A nanobody against an Azospirillum response regulator, mutation by mutation

The target, a response regulator from Azospirillum or possibly one domain of it: MQIMIVEDDAVAALSFETILRFHGHEIIGPFSCPSDVFKALQGGIPDLVLMNIDLKGNASGLDCARVLFKRYGIPVVFISGDADKAQLGRDVALGYMPKPMSENTMLSGMHAIEELMQGRTPKHIPAGLEVFQHP

The starting binder, a 112-residue nanobody: EVQLVESGGGLVQAGGSLRLSCVASGIDISSKKLAWYRQPPGNERDWVATINPSGKLYADSVKGRFTVSRDNAKNTLYLQMNSLEPEDTATYYCWDWKHRIWGQGTLVTVSS

Folding the sequences together gives this model.
């Protein structure tokens, strides 16, 4: 898949990018702010956005996710250490993955997300992944 | 060469119907994720509808009025637009997720 990463923690962003590229995904970004996200969309539409809810600089990952889904039709999965904040976006996101997470949790979570995006029920949902939008 | 070519646009009165076509060449669109987008005059491109192997999704503004479909034998994506409103005036584009390409667009003008 072509995956856009929105994450302002450079260490986390590099980790996600490295893991996902190694497993055959193409990465757009990572971006640390919403304005760069919308500028990048002029070049094409990604398959999925991994969105950190807790963006610095008064940016709102929830507001960005709403625009991405409602206006651009792009699936969003939140990445957050705050599950309560992730719940606020249940109406626009496929689900939420925890921070921090292991490489195995990320890969299992991405597999489950790919199944959901194909309209199938995942056979396995790893611990820490919460699905908001069921088939 | 991979191409998407939209057609079927034109001038139509409010309440009318049009069917847009997007003919693919150089690729097989069977069981692929494809979408319709539109760009109103002087505005940014907005999502309209997506078709993927599991089903169809629609923007709130067109839900119930527009239907996306495909004909695999003709390698063509369709957008059936009913109950057209002046706000539906735009250039309509198809998008192929796999090759990351846009068509050239077809203009729809809805008059009151």
């Amino acid at each position: 898949m072509q995956i856009m990463i929105v994450e302002d923690d450079a260490v986390a962003a590099l980790s996600f990018e490295t893991i996902l590229r190694f497993h055959g995904h193409e990465i757009i970004g990572p971006f640390s702010c919403p304005s760069d996200v919308f500028k990048a969309l002029q070049g094409g539409i990604p398959d999925l956005v991994l969105m950190n809810i807790d963006l610095k600089g008064n940016a709102s990952g929830l507001d960005c996710a709403r625009v991405l889904f409602k206006r651009y039709g792009i699936p969003v999965v939140f990445i957050s250490g705050d599950a309560d904040k992730a719940q606020l976006g249940r109406d626009v996101a496929l689900g939420y993955m925890p921070k921090p997470m292991s490489e195995n949790t990320m890969l299992s979570g991405m597999h489950a997300i790919e199944e959901l995006m194909q309209g199938r029920t995942p056979k396995h949902i790893p611990a820490g992944l919460e699905v908001f939008q069921h088939p | 060469e991979v191409q998407l070519v939209e057609s079927g646009g034109g001038l139509v009165q409010a309440g009318g119907s049009l069917r847009l076509s997007c003919v693919a060449s150089g690729i097989d669109i069977s069981s692929k994720k494809l979408a319709w987008y539109r760009q109103p005059p002087g505005n940014e491109r907005d999502w309209v509808a997506t078709i993927n192997p599991s089903g169809k999704l629609y923007a709130d503004s067109v839900k119930g009025r527009f239907t996306v479909s495909r004909d695999n034998a003709k390698n063509t994506l369709y957008l059936q637009m009913n109950s057209l409103e002046p706000e539906d005036t735009a250039t309509y584009y198809c998008w192929d997720w796999k090759h990351r390409i846009w068509g050239q667009g077809t203009l729809v003008t809805v008059s009151s």

No experimental measurements are used here, so all structures and binding effects are computational predictions. Residues are numbered sequentially along each chain, without an antibody numbering scheme.

The site spans the target's G43 to D47 loop, the helix end at K70 to Y72, strand residue Q2 and the region around G119. The binder's framework covers the helix end: E44 and D46 form salt bridges with target R71, D60 forms one with K70, and Y37 and W47 lie against Y72. Binder Y37, W95, W97 and W102 surround target I45. Among the binder's variable loops, CDR3 reaches target Q2 through R100, and CDR2 meets G119 through S54.

Each trial mutates the binder and is compared with the baseline, the best design up to that point.

In trial 1, S to T at position 54 together with W to G at position 97 seems to diminish predicted affinity. In the baseline, S54 rests on target G119 and W97 on I45 and D47, while the variant has no reliable pose. Losing a large ring beside I45 is a plausible cause, but the two mutations cannot be separated.

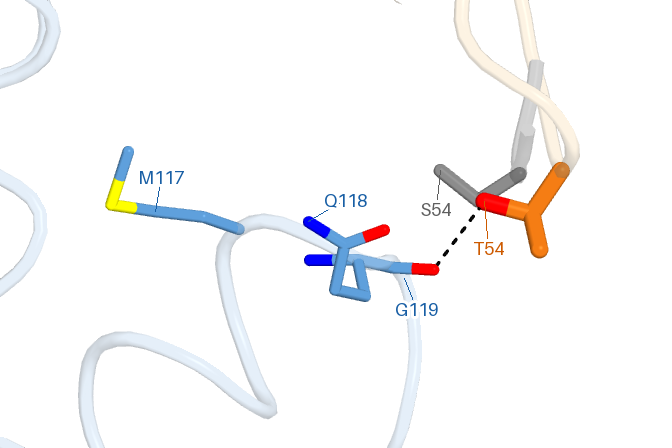
S to T at position 54 near target M117, Q118 and G119, with the old side chain gray, the new one orange and target residues blue, as in all close-ups. Only one of the repeated predictions is pictured each time, with dashes for its possible hydrogen bonds; the text goes by what most predictions agree on, which may be fewer bonds.

In trial 2, the variant with R to V at position 100 is expected to bind far less tightly than the baseline. R100 packs against target Q2 and hydrogen-bonds to both Q2 and the I45 backbone. Valine is short and its side chain cannot donate hydrogen bonds, which may be why no dependable pose emerges.

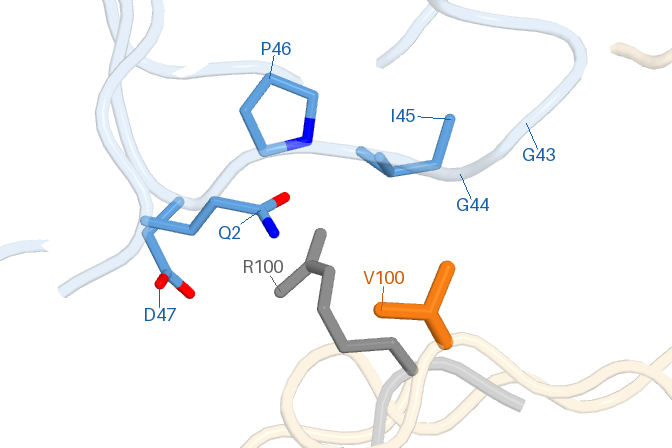
R to V at position 100, laid onto the baseline pose, near target Q2 and G43 to D47.

The thing to know about trial 3, R to T at position 100, is that it weakens the modelled interaction. The binder's placement is again uncertain. Threonine does offer a hydroxyl, but it probably sits too near the main chain to replace arginine's bonds to target Q2 and I45.

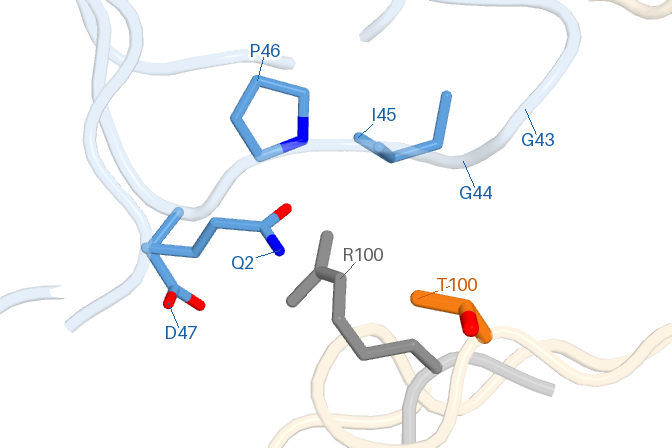
R to T at position 100, overlaid on the baseline pose, with target Q2 and G43 to D47.

Trial 4 combines N to D at position 52 with S to Y at position 54, and predicted recognition of the target is poorer. Originally N52 only grazes target M117, and S54 lies against G119. The variant does not settle into a clear pose, so the new charge, the added bulk or both could be responsible.

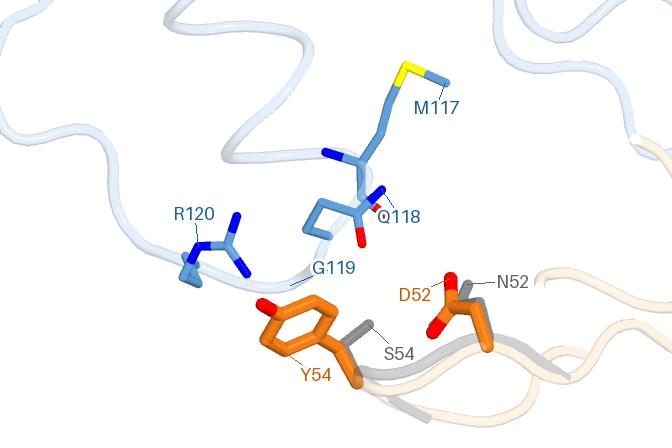
N to D at position 52 and S to Y at position 54, laid onto the baseline pose, near target M117 to R120.

When R to W at position 100 is applied in trial 5, binding is predicted to weaken greatly, with no trustworthy pose. Tryptophan is large and has a hydrogen-bond donor, but its rigid ring presumably cannot reach target Q2 and the I45 backbone as flexible arginine does. Size alone appears insufficient here.

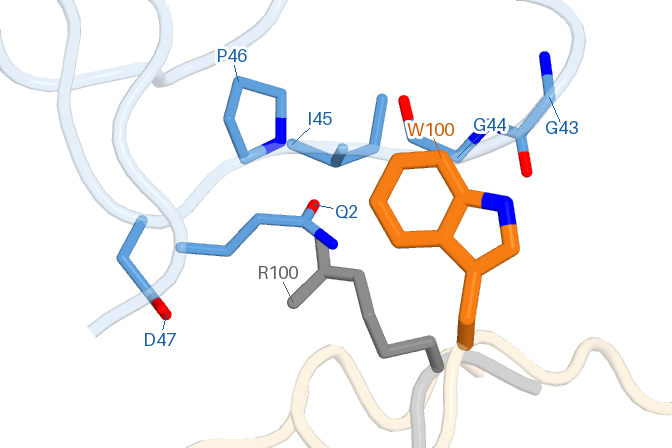
R to W at position 100, superposed on the baseline pose, beside target Q2 and G43 to D47.

In trial 6, S to R at position 54 seems to lower computed affinity. The small serine fits against target G119, whereas the arginine variant cannot be placed with confidence. A long, charged side chain may be hard to accommodate there, though no new contacts are available to confirm this.

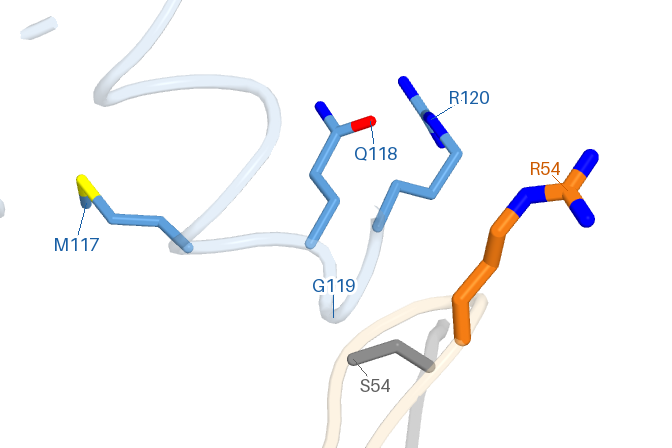
S to R at position 54, with target M117 to R120.

The trial 7 variant, N to Y at position 52, is expected to bind about as well as the baseline. A glancing contact with target M117 gives way to packing against P135. Aromatic rings often sit well on proline, but this new contact brings no evident gain, and N52 stays.

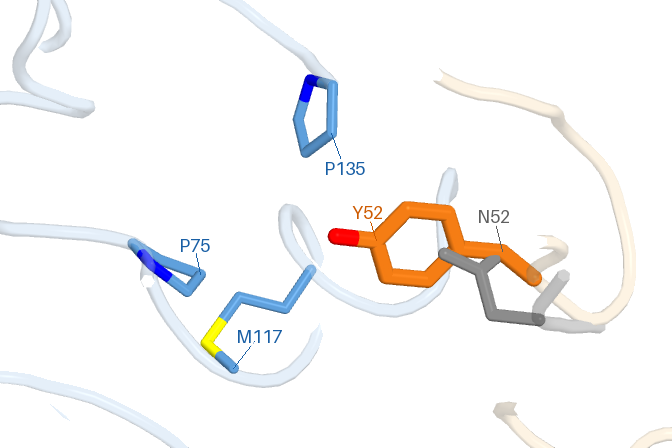
N to Y at position 52, with target P75, M117 and P135.

The point about trial 8, K to Y at position 33 in CDR1, is that it weakens the predicted interaction. K33 only brushes target D47 and P75, yet the tyrosine variant lacks a convincing pose. Lysine's positive charge may be useful near the acidic D47 even without close contact.

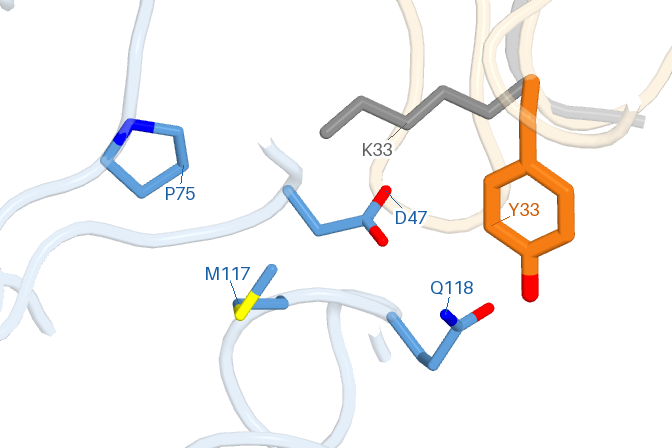
K to Y at position 33, laid onto the baseline pose, near target D47, P75, M117 and Q118.

With P to N at position 53 in trial 9, modelled recognition is essentially intact. Proline makes only fleeting contact with target Q118, and asparagine makes no consistent contact, so there seems to be little to lose. The baseline keeps P53.

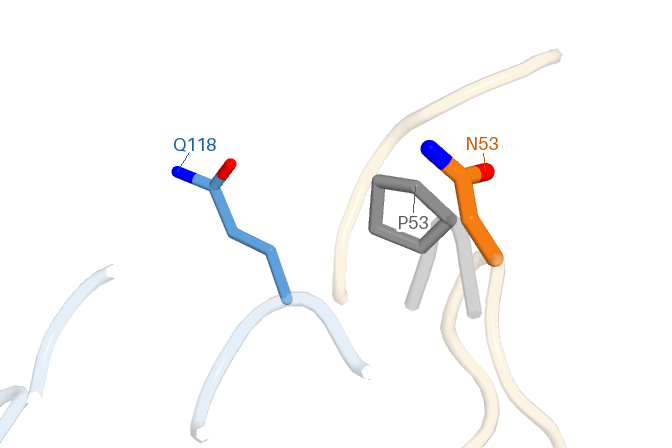
P to N at position 53, beside target Q118.

When L to R at position 57 is applied in trial 10, binding is predicted to strengthen. Leucine has no stable contact with the target, while arginine packs against F69 and hydrogen-bonds to the backbone of G73. Its long chain and terminal donors probably bridge a gap that leucine cannot. Although S54 loses its packing on target G119, this variant becomes the baseline.

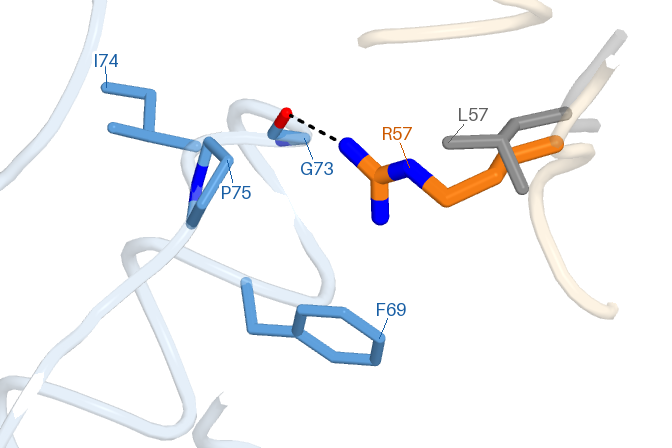
L to R at position 57, with target F69, G73, I74 and P75.

In trial 11, R to N at position 100 seems to cut predicted affinity sharply. In the new baseline, R100 still packs against and hydrogen-bonds to target Q2. Asparagine can donate hydrogen bonds too, but is probably too short to make this one, and the variant's pose is unresolved.

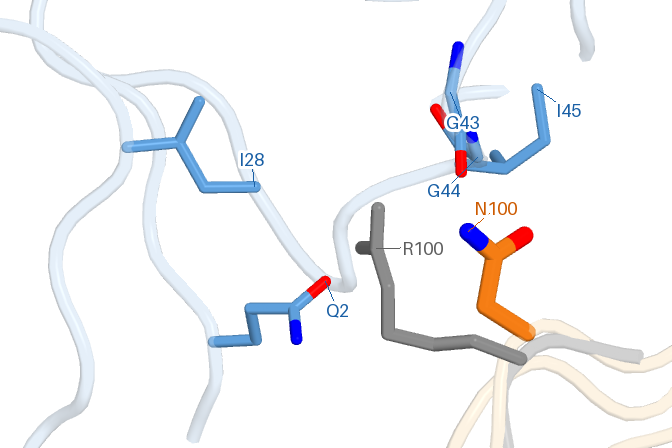
R to N at position 100, laid onto the baseline pose, near target Q2, I28 and G43 to I45.

In trial 12, the variant with P to A at position 53 is expected to bind much as the baseline does. The faint contact with target Q118 disappears and nothing replaces it. As with asparagine, the result suggests that proline contributes little in this setting, and the mutation is not kept.

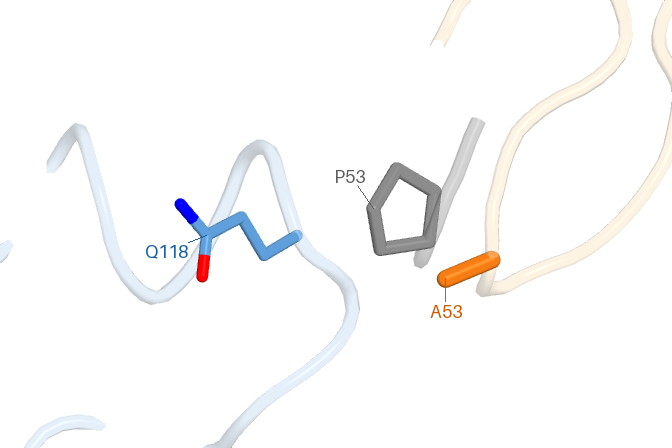
P to A at position 53, beside target Q118.

What matters about trial 13, R to S at position 100, is that it greatly weakens the computed interaction. No credible pose is found. Like threonine, serine is polar but short, and it presumably cannot reproduce arginine's packing and hydrogen bond at target Q2.

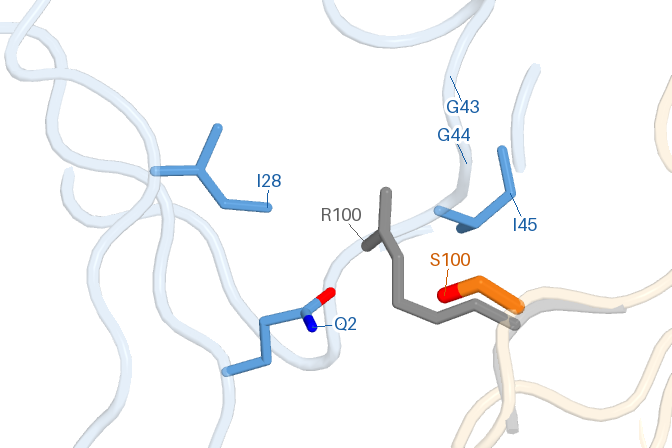
R to S at position 100, overlaid on the baseline pose, near target Q2, I28 and G43 to I45.

Trial 14 pairs S to D at position 54 with G to L at position 55, and predicted recognition is far better. S54 only skims target M117 to G119 and P135, and D54 has no lasting contact. At position 55, where glycine has none either, leucine packs against Q118 and G119. Elsewhere, binder K33 gains a salt bridge with target D47, N52 a hydrogen bond to the M117 backbone, and W97 one to the I45 backbone.

The added hydrophobic surface may help seat the whole binder, but neither mutation is tested alone, so the credit belongs to the pair. Both enter the baseline.

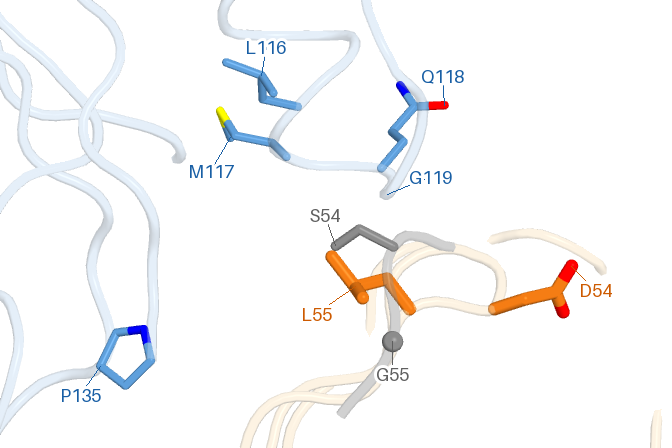
S to D at position 54 and G to L at position 55, with target L116 to G119 and P135.

When N to W at position 52 and R to T at position 57 are applied in trial 15, modelled binding weakens greatly. W52 packs on target P75 and M117 but gives up asparagine's hydrogen bond to the M117 backbone. T57 loses the bond to G73 and makes no regular contact, and L55 comes off Q118. The new packing apparently cannot offset these combined losses.

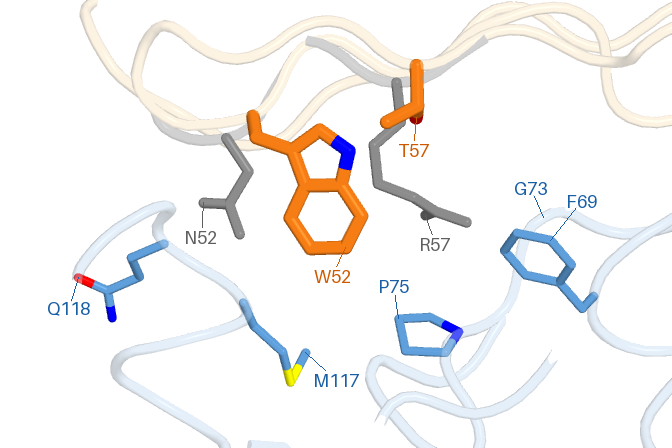
N to W at position 52 and R to T at position 57, with target F69, G73, P75, M117 and Q118.

In trial 16, N to E at position 52 with R to K at position 57 seems to reduce predicted affinity severely. Glutamate's side chain cannot donate to a backbone carbonyl, and it merely grazes target M117 and Q118. Lysine keeps the positive charge but loses the bond to G73, while P53 and L55 both lose their packing on Q118. Specific hydrogen bonds may matter more than charge here, although the mutations' shares are unknown.

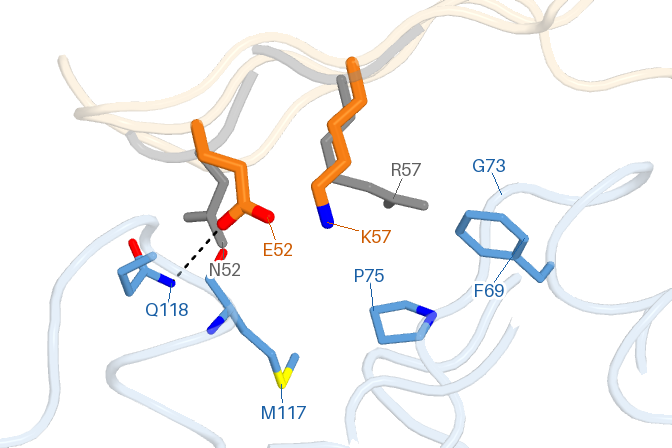
N to E at position 52 and R to K at position 57, with target F69, G73, P75, M117 and Q118.

The trial 17 variant, with L to Y at position 55 and R to S at position 100, is expected to bind far less tightly than the baseline. Y55 packs on target M117 and Q118, where leucine covers Q118 and G119. S100 loses Q2 and only brushes G43 and G44. Binder E44 also loses its hydrogen bond to target Y72, and P53 its packing on Q118. Serine alone is very damaging in trial 13, so it could explain this result, leaving tyrosine's effect open.

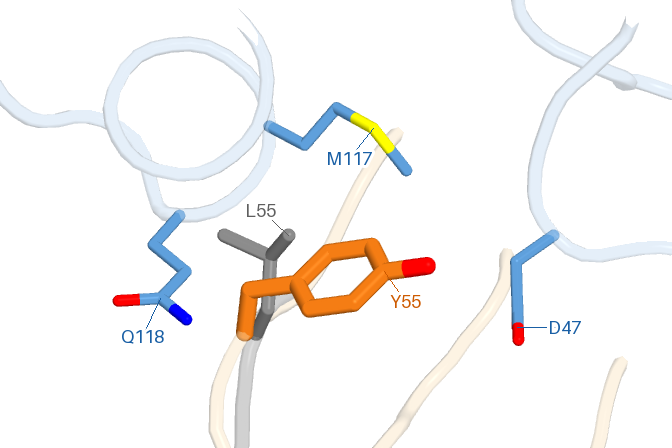
L to Y at position 55, with the old binder laid onto the new pose, near target D47, M117 and Q118.

The thing to know about trial 18, W to F at position 97, is that it strengthens the predicted interaction. W97 packs on target I45 and D47 and hydrogen-bonds to the backbone of I45 and P46. Phenylalanine gives up those bonds but packs against all three residues, while binder W95 gains a hydrogen bond to the I45 backbone. The smaller ring may fit the loop better and let its neighbor take over as donor. This mutation is kept.

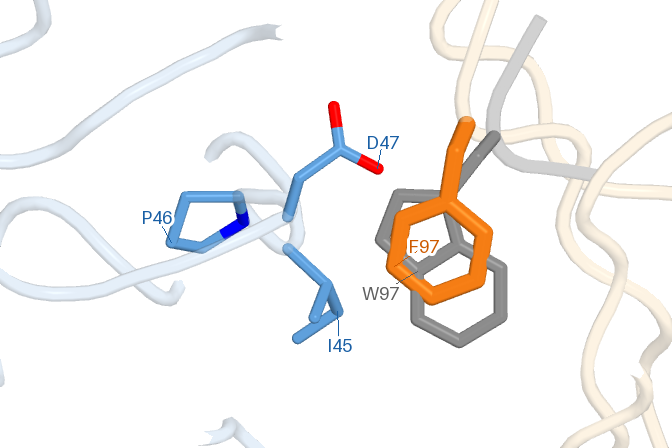
W to F at position 97, with target I45, P46 and D47.

The best design overall carries S to D at position 54, G to L at position 55, L to R at position 57 and W to F at position 97. It is predicted to bind far better than the starting nanobody, with a confidently modelled interface.

Its sequence: EVQLVESGGGLVQAGGSLRLSCVASGIDISSKKLAWYRQPPGNERDWVATINPDLKRYADSVKGRFTVSRDNAKNTLYLQMNSLEPEDTATYYCWDFKHRIWGQGTLVTVSS

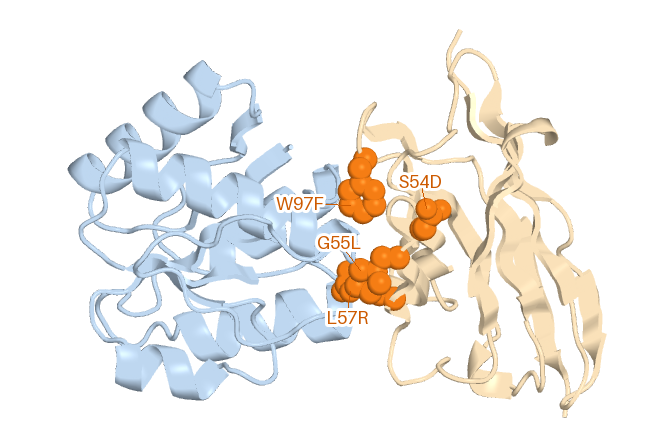
The final complex, with the target pale blue, the binder pale orange and side chains that differ from the start as orange spheres.

For this target, the predictions favor aromatic side chains around its I45 loop, supplied by binder Y37, W95, F97 and W102, with phenylalanine preferred to tryptophan at 97. They also favor arginine at binder positions 100 and 57, where its reach and hydrogen-bond donors serve target Q2 and the G43 backbone from the former, and the G73 backbone from the latter.

Along target M117 to G119, the favored arrangement has N52 bonding to the backbone and L55 providing packing, accompanied by D54. Position 53 tolerates asparagine or alanine, though both were tried before it packed against Q118. Charges are complementary in the final model: binder K33 faces target D47, E44 and D46 face R71, and D60 faces K70. Those acidic framework residues persist throughout, as does W47 against target R71 to G73, but their importance is untested by mutation.

The predictions argue most strongly against replacing R100, whether with a short or a bulky side chain. They also disfavor tyrosine at 33, arginine at 54, and paired changes that remove the backbone hydrogen bonds made by N52 and R57.